Nanobody design against a Shewanella TfoX C-terminal domain-containing protein

Target sequence: MNVDKLPGLGPKSTLWLNKIDIVTKDDLEKVGPVLTMIRLEREGFNPGLNMLYALVGAVEGIHWQEVARSRKAELVLALDSARELDKLS

Starting nanobody, numbered sequentially along the chain: QVQLQESGGGLVQPGGSLRLSCAASGFTSNVVLMSWVRQAPGEGREWVSYIITSLGETYYADSVKGRFTIARDNVKNTLYLLMDSLKSDDTAVYYCARVGPRRVGGGPRKLYIVWGQGTQVTVSS

In silico complex, binder last:
């Protein structure tokens, strides 16, 4: 299934994902939502937390607003942790 | 505070395999991300692999995809790096690293990187 068919991902998100070679849900699952955020940032995009919630929701089959409500602290911590490691390069 | 102890390094021929271990002790309940980072002589540190513990999400650098596997044993609080099809380019000191808060709660949250001492991997014919 192409990412443009996944709930919570619109035309802008799809364009950004395709730029980093994430075309299908399987591509997104192999990379993972947090690392996808890191790749988007490396590519020069400025994705917000709503993008992370949408990526998690697309992978897990959960509405992005529910992800934001129930998992924000976990996901912010994970994303910030990945950013710290990315600075090592 | 978290302490990390690596083991499992050594000398191996090209095409060989090794399993690195990183035992985590101390304040481990808030570990969010565990990582393997390597540093070859005269080079910067290279981010090899990580796992986000609550999400199960794993990352591999392109240089190691398909050859290395990161795994975590929650019961033993041990992180592994299973290295197959080793090449001379994999020669490096391998560090276990943990990123996360020192504790839950309190004031503005700071993230701390805790490093192990490193274990030498040498791939030589």
């Amino acid at each position: 299934m192409n990412v443009d068919k996944l709930p919570g991902l619109g035309p802008k998100s799809t364009l950004w994902l395709n730029k980093i070679d994430i075309v299908t849900k399987d591509d997104l699952e192999k990379v993972g939502p947090v690392l996808t955020m890191i790749r988007l940032e490396r590519e020069g995009f400025n994705p917000g937390l709503n993008m992370l919630y949408a990526l998690v929701g697309a992978v897990e089959g959960i509405h992005w607003q529910e992800v934001a409500r129930s998992r924000k602290a976990e996901l912010v911590l994970a994303l910030d942790s990945a950013r710290e490691l990315d600075k090592l390069s | 505070q978290v302490q990390l102890q690596e083991s499992g390094g050594g000398l191996v021929q090209p095409g060989g395999s090794l399993r690195l271990s990183c035992a985590a002790s101390g304040f481990t309940s808030n570990v969010v991300l565990m990582s393997w980072v390597r540093q070859a002589p005269g080079e910067g540190r290279e981010w090899v692999s990580y796992i986000i513990t609550s999400l199960g999400e794993t990352y591999y650098a392109d240089s190691v995809k398909g050859r290395f596997t990161i795994a975590r044993d929650n019961v033993k609080n041990t992180l592994y790096l299973l290295m197959d099809s080793l090449k001379s380019d994999d020669t490096a000191v391998y560090y276990c690293a943990r990123v996360g808060p020192r504790r839950v709660g309190g004031g503005p949250r700071k993230l701390y990187i805790v490093w192990g001492q490193g274990t030498q991997v040498t791939v030589s014919s």

Every structure and outcome here is computed, and none rests on a binding measurement.

1. Q: What follows from I to D at position 52 in the binder's CDR2, where isoleucine rests against target V34 and A78? A: Predicted affinity falls, and the starting sequence remains the working design. No reliable pose emerges, but burying a charge against these nonpolar residues is probably costly.

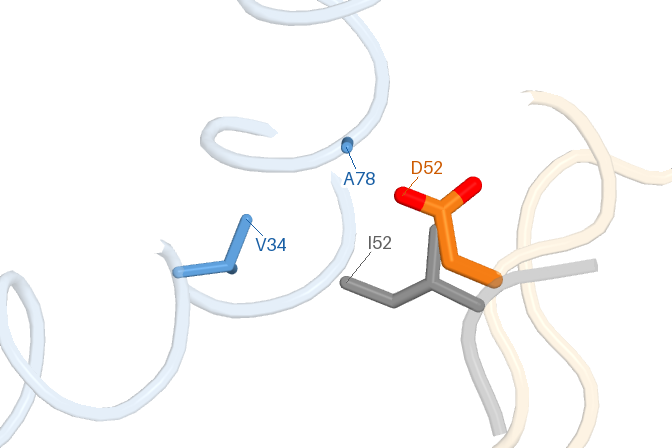
I to D at position 52 beside target V34 and A78, with the old side chain gray, the new one orange and target residues blue. In every panel, a dashed line is a polar contact in that particular model; some don't hold up in repeat predictions, and the text doesn't count them.

2. Q: How does CDR2 take Y to F at position 50, L to K at position 55 and Y to K at position 59? On the target, binder Y50 grazes V34, L35 and L85, binder L55 meets L75, and binder Y59 meets L35. A: The calculation strongly disfavors this variant and cannot place it with confidence. Lysines may suit these hydrophobic contacts poorly, though no mutation can be singled out.

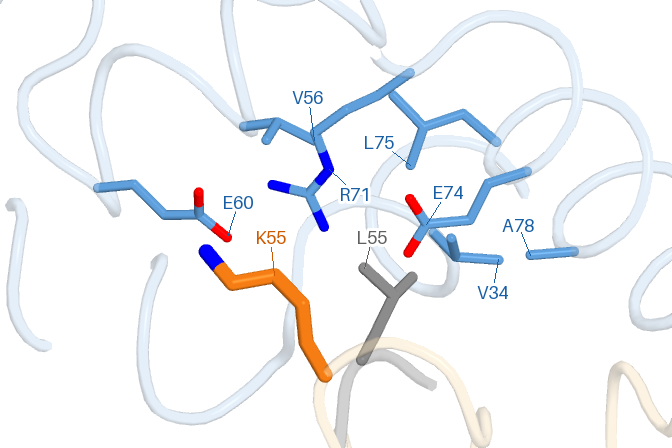
L to K at position 55, overlaid on the earlier pose near target R71, E74 and L75.

3. Q: Binder L111 in CDR3 lies against target D80 and E84. What does L to K at position 111 do? A: Predicted affinity is essentially unchanged, and the mutation is not kept. Lysine contacts target L77 and forms a salt bridge with E84, whose benefit may be offset by the cost of shedding water.

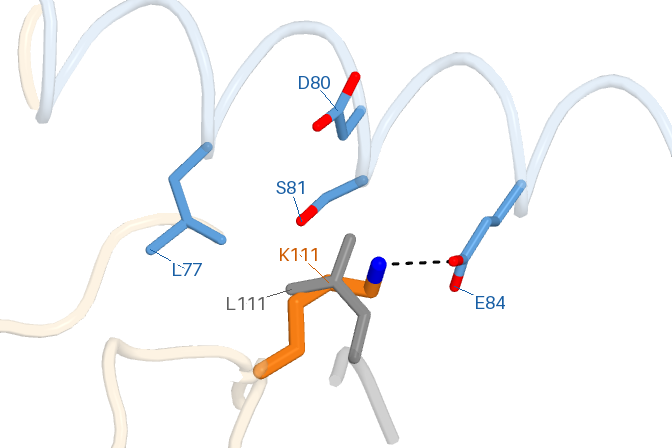
L to K at position 111, with target L77, D80 and E84.

4. Q: What about E to S at position 57, R to F at position 109 and L to D at position 111? Binder E57 in CDR2 covers target G32 through V34 and hydrogen-bonds to the backbone of V34 and L35. In CDR3, R109 meets target L77, and L111 meets target D80 and E84. A: The combination is predicted to weaken binding. Its geometry is uncertain, but lost hydrogen bonds or an aspartate beside acidic residues could contribute.

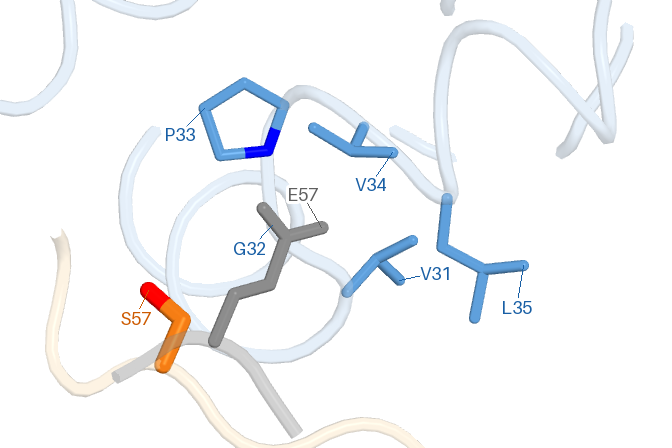
E to S at position 57, with target V31 through L35.

5. Q: Binder L55 leans on target L75. How does L to Y at position 55 fare? A: Predicted affinity falls sharply. With no dependable pose, one can only infer that the larger ring fits badly against this target helix.

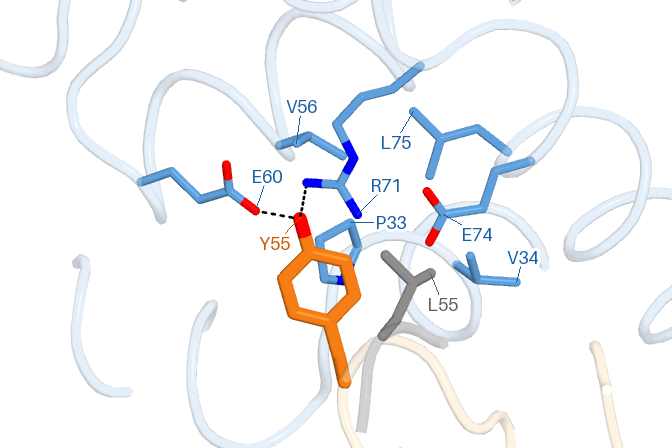
L to Y at position 55, with target R71, E74 and L75.

6. Q: Binder P108 in CDR3 makes no lasting target contact. What comes of P to I at position 108? A: The variant is about level by the score and is set aside. Isoleucine also finds no consistent partner, which probably explains the indifference.

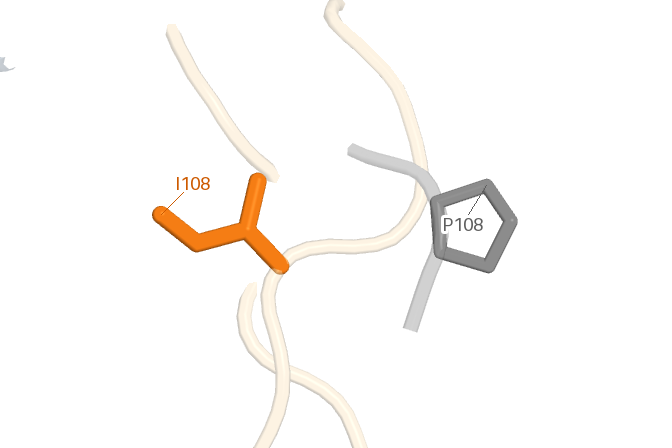
P to I at position 108, with the old binder overlaid on the new pose and no target residue close enough to draw.

7. Q: What is the effect of Y to D at position 50, where the binder's ring only brushes target V34, L35 and L85? A: It is predicted to weaken binding greatly, leaving no trustworthy pose. A short, charged side chain is probably ill suited to this hydrophobic patch.

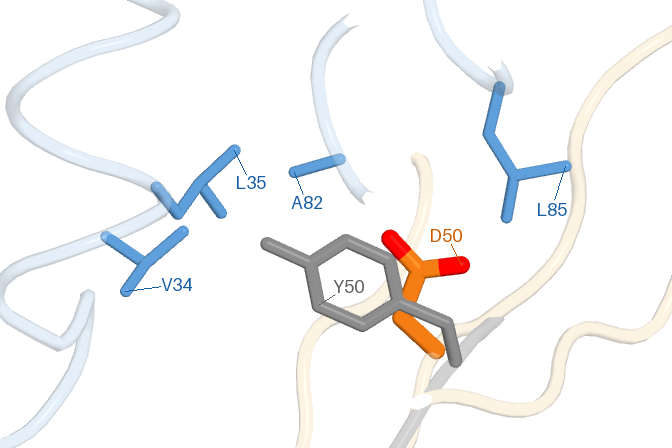
Y to D at position 50, overlaid on the earlier pose near target V34, L35, A82 and L85.

8. Q: Binder S35 in CDR1 just reaches target L85. What happens with S to F at position 35? A: The calculation disfavors it. The new contacts are unresolved, but a site that holds serine may lack room for a ring.

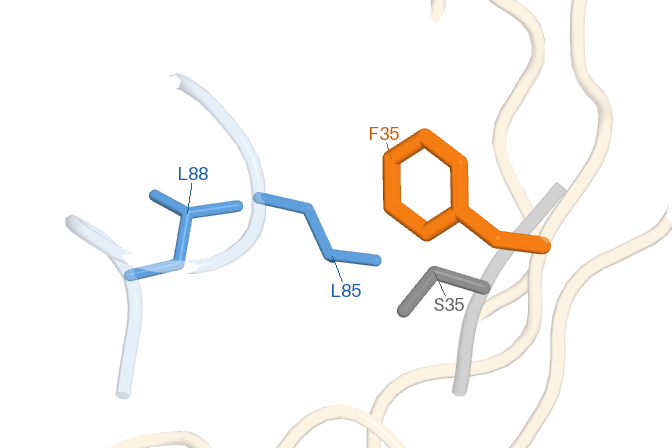
S to F at position 35, with target L85 and L88.

9. Q: How does L to Y at position 111 perform, replacing the leucine against target D80 and E84? A: It is inferior by the score and has no convincing pose. Since lysine is tolerated here, the ring's rigid bulk is a likelier problem than its polar hydroxyl.

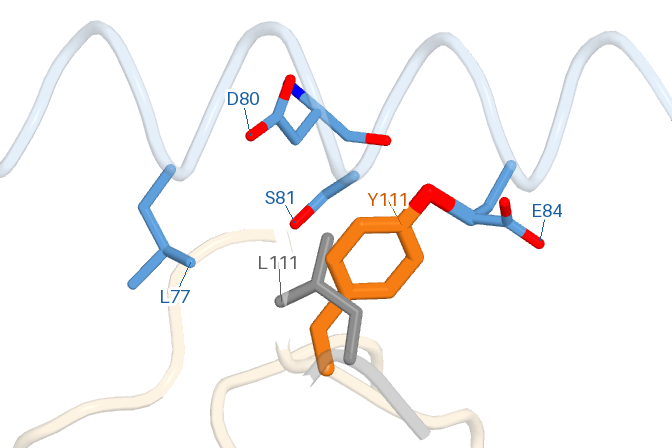
L to Y at position 111, with target L77, D80, S81 and E84.

10. Q: Binder L33 in CDR1 nestles against target S81, A82 and L85. What does L to Y at position 33 bring? A: Predicted affinity falls. The complex is not reliably modelled, though tyrosine plausibly crowds the helix face that leucine fits.

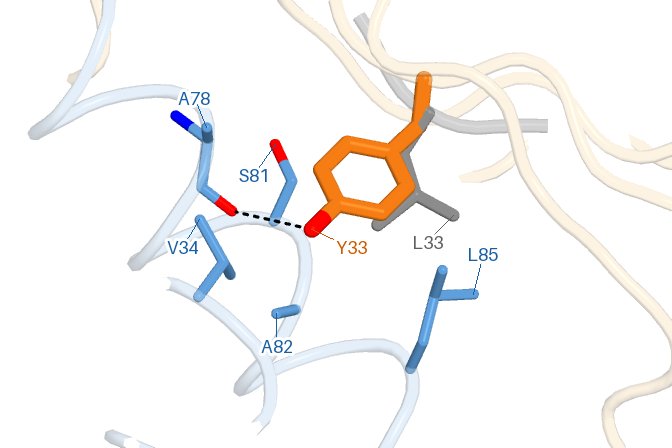
L to Y at position 33, with target S81, A82 and L85.

11. Q: What results from T to W at position 53, V to I at position 99 and P to G at position 108? Binder V99 in CDR3 touches target S81 and L85, while binder T53 in CDR2 and P108 have no regular target partners. A: The calculation favors this variant, which becomes the working design. Binder I99 retains only the contact with target S81, and neither W53 nor G108 steadily engages the target. The contacts do not explain the gain, and credit belongs to the set.

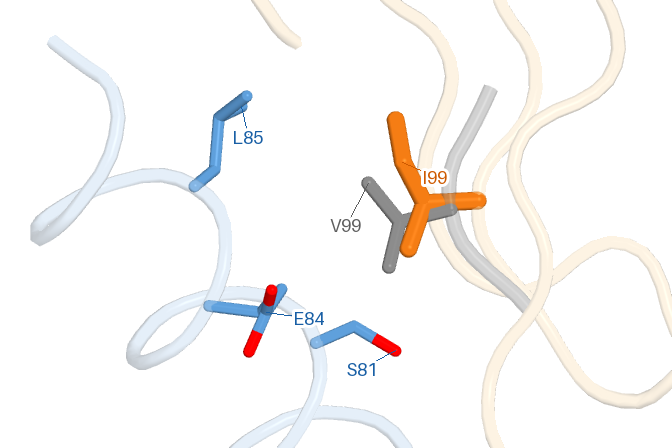
V to I at position 99, with target S81, E84 and L85.

12. Q: Binder Y50 now presses against target L35 and L85. What follows from Y to L at position 50? A: The mutation is predicted to weaken binding. Leucine keeps target L85 but loses L35, and the pose shifts, with binder W47 trading target L88 and S89 for L35. Leucine probably fills this space less completely than tyrosine.

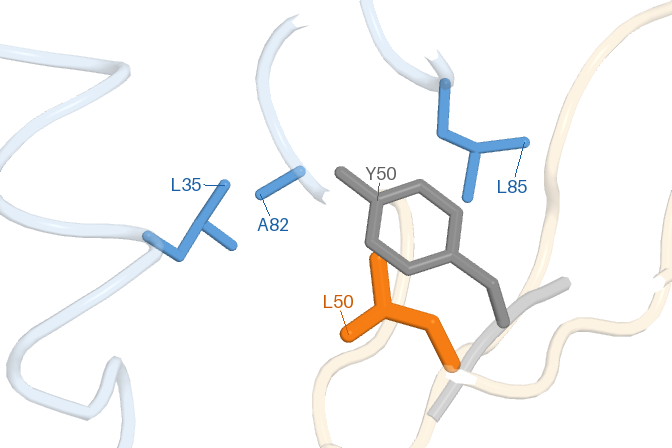
Y to L at position 50, with target L35, A82 and L85.

13. Q: Binder P101 in CDR3 sits on target L77. How does P to A at position 101 turn out? A: Predicted affinity rises, and alanine joins the working design. It only skims target L77, but binder S35 gains target L85, binder W47 exchanges target L88 and S89 for L35, and binder Y50 exchanges target L35 for A82. Removing proline's constraint may let the binder settle differently, although similar rearrangements accompany the loss in variant 12.

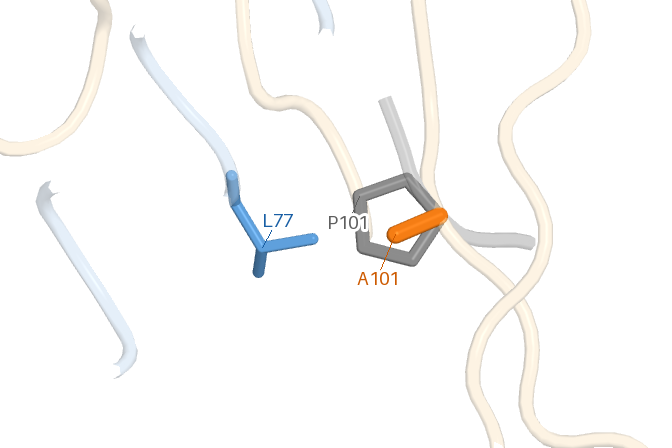
P to A at position 101, with target L77.

14. Q: What does I to V at position 52 do, where the binder's isoleucine now rests on target A78? A: The variant is far inferior by the score. Valine hardly reaches A78, and the contacts just gained by binder S35, W47 and Y50 disappear, though others form. Taken with the aspartate result, this suggests that the site needs both nonpolar character and reach.

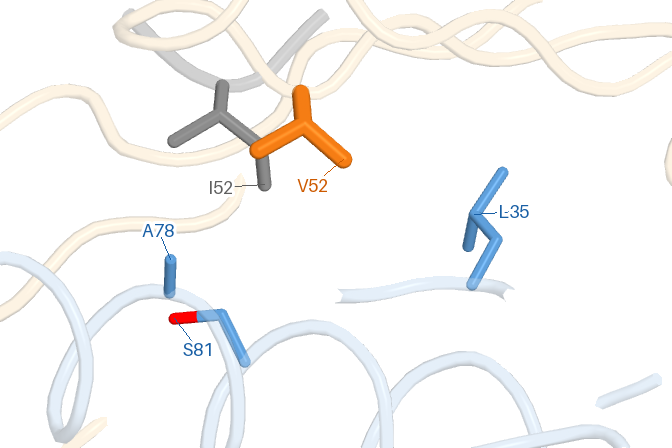
I to V at position 52, with target L35, A78 and S81.

15. Q: What about V to L at position 32, Y to I at position 50 and L to R at position 55? Binder V32 in CDR1 contacts target L77 and S81, binder Y50 contacts target A82 and L85, and binder L55 now contacts target E74. A: Predicted affinity falls steeply. Binder L32 loses target S81, and binder I50 loses target A82. The arginine forms a salt bridge with target E74 but approaches the positive target R71, which pairs with binder E57. Lost packing and repulsion may outweigh the new bridges, though the mutations' effects cannot be separated.

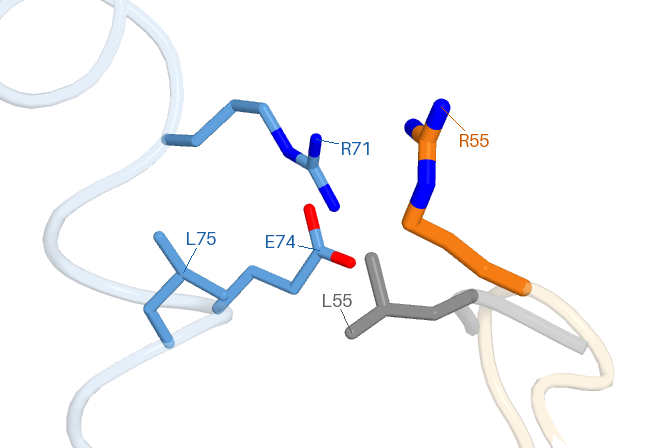
L to R at position 55, with target R71, E74 and L75.

16. Q: How does CDR2 respond to S to R at position 54, L to V at position 55 and Y to L at position 59? Binder S54 and L55 both touch target E74, the serine with a hydrogen bond. Binder Y59 spans target V31, G32, V34 and L35 and hydrogen-bonds to the V34 backbone. A: The calculation heavily disfavors the variant and yields no secure pose. Losing both hydroxyl groups and the broad ring may be responsible.

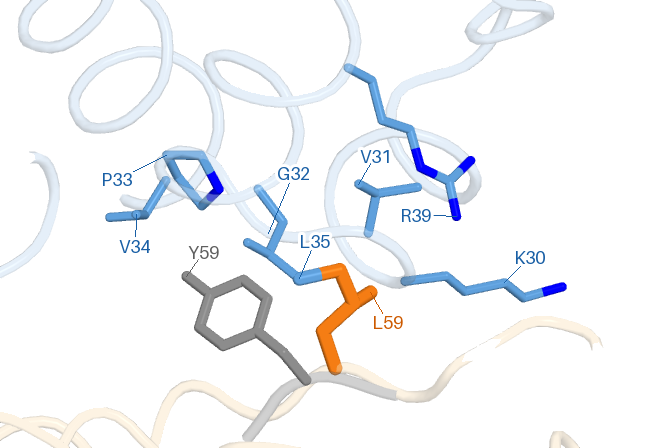
Y to L at position 59, with target V31, G32, V34 and L35.

17. Q: Binder R109 now makes only glancing contact with target L77. What comes of R to Y at position 109? A: It is predicted to strengthen binding and is kept. Tyrosine lies against target L77 and hydrogen-bonds to D80, so its ring and hydroxyl appear to match neighboring nonpolar and acidic residues.

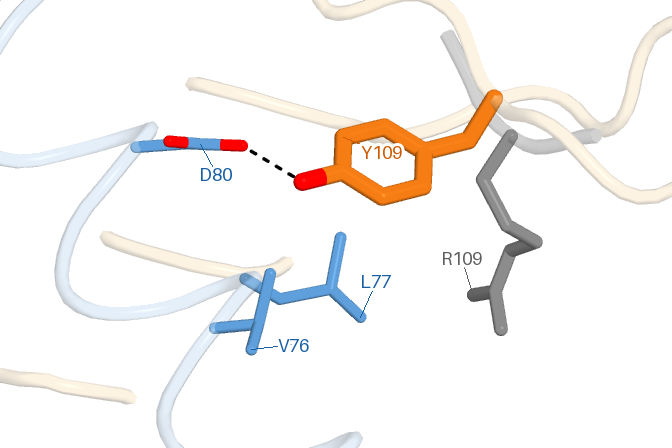
R to Y at position 109, with target V76, L77 and D80.

Variant 17 is the best design overall, far superior to the start by the score and with a confidently predicted interface. It carries the new residues W53, I99, A101, G108 and Y109.

Final sequence: QVQLQESGGGLVQPGGSLRLSCAASGFTSNVVLMSWVRQAPGEGREWVSYIIWSLGETYYADSVKGRFTIARDNVKNTLYLLMDSLKSDDTAVYYCARIGARRVGGGGYKLYIVWGQGTQVTVSS

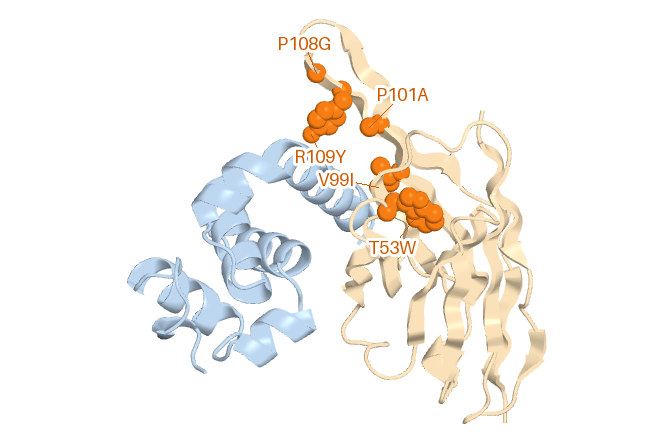
The final complex, with the target pale blue, the binder pale orange and side chains that differ from the start as orange spheres.

The predictions favor a binder that covers the target helix from E74 to L88 with well-fitted, mostly nonpolar side chains. On the binder, that means tyrosine at 50, isoleucine at 52, leucine at 33 and 55, and small residues at 35 and 101, with tyrosine at 109 to engage target L77 and D80 together. Binder V32, I99 and L111 and framework V37, W47 and W115 complete the modelled packing.

Polar contacts surround this core, though none of the following is tested alone. Binder S54 hydrogen-bonds to target E74, binder Y59 and K65 bond to the target backbone, and binder E57 and D62 pair with target R71 and R39, respectively.

The predictions disfavor aspartate or smaller aliphatic residues at binder positions 50 and 52, and the aromatic rings tried at 33, 35, 55 and 111. They also suggest that a new salt bridge is no reason to give up close packing.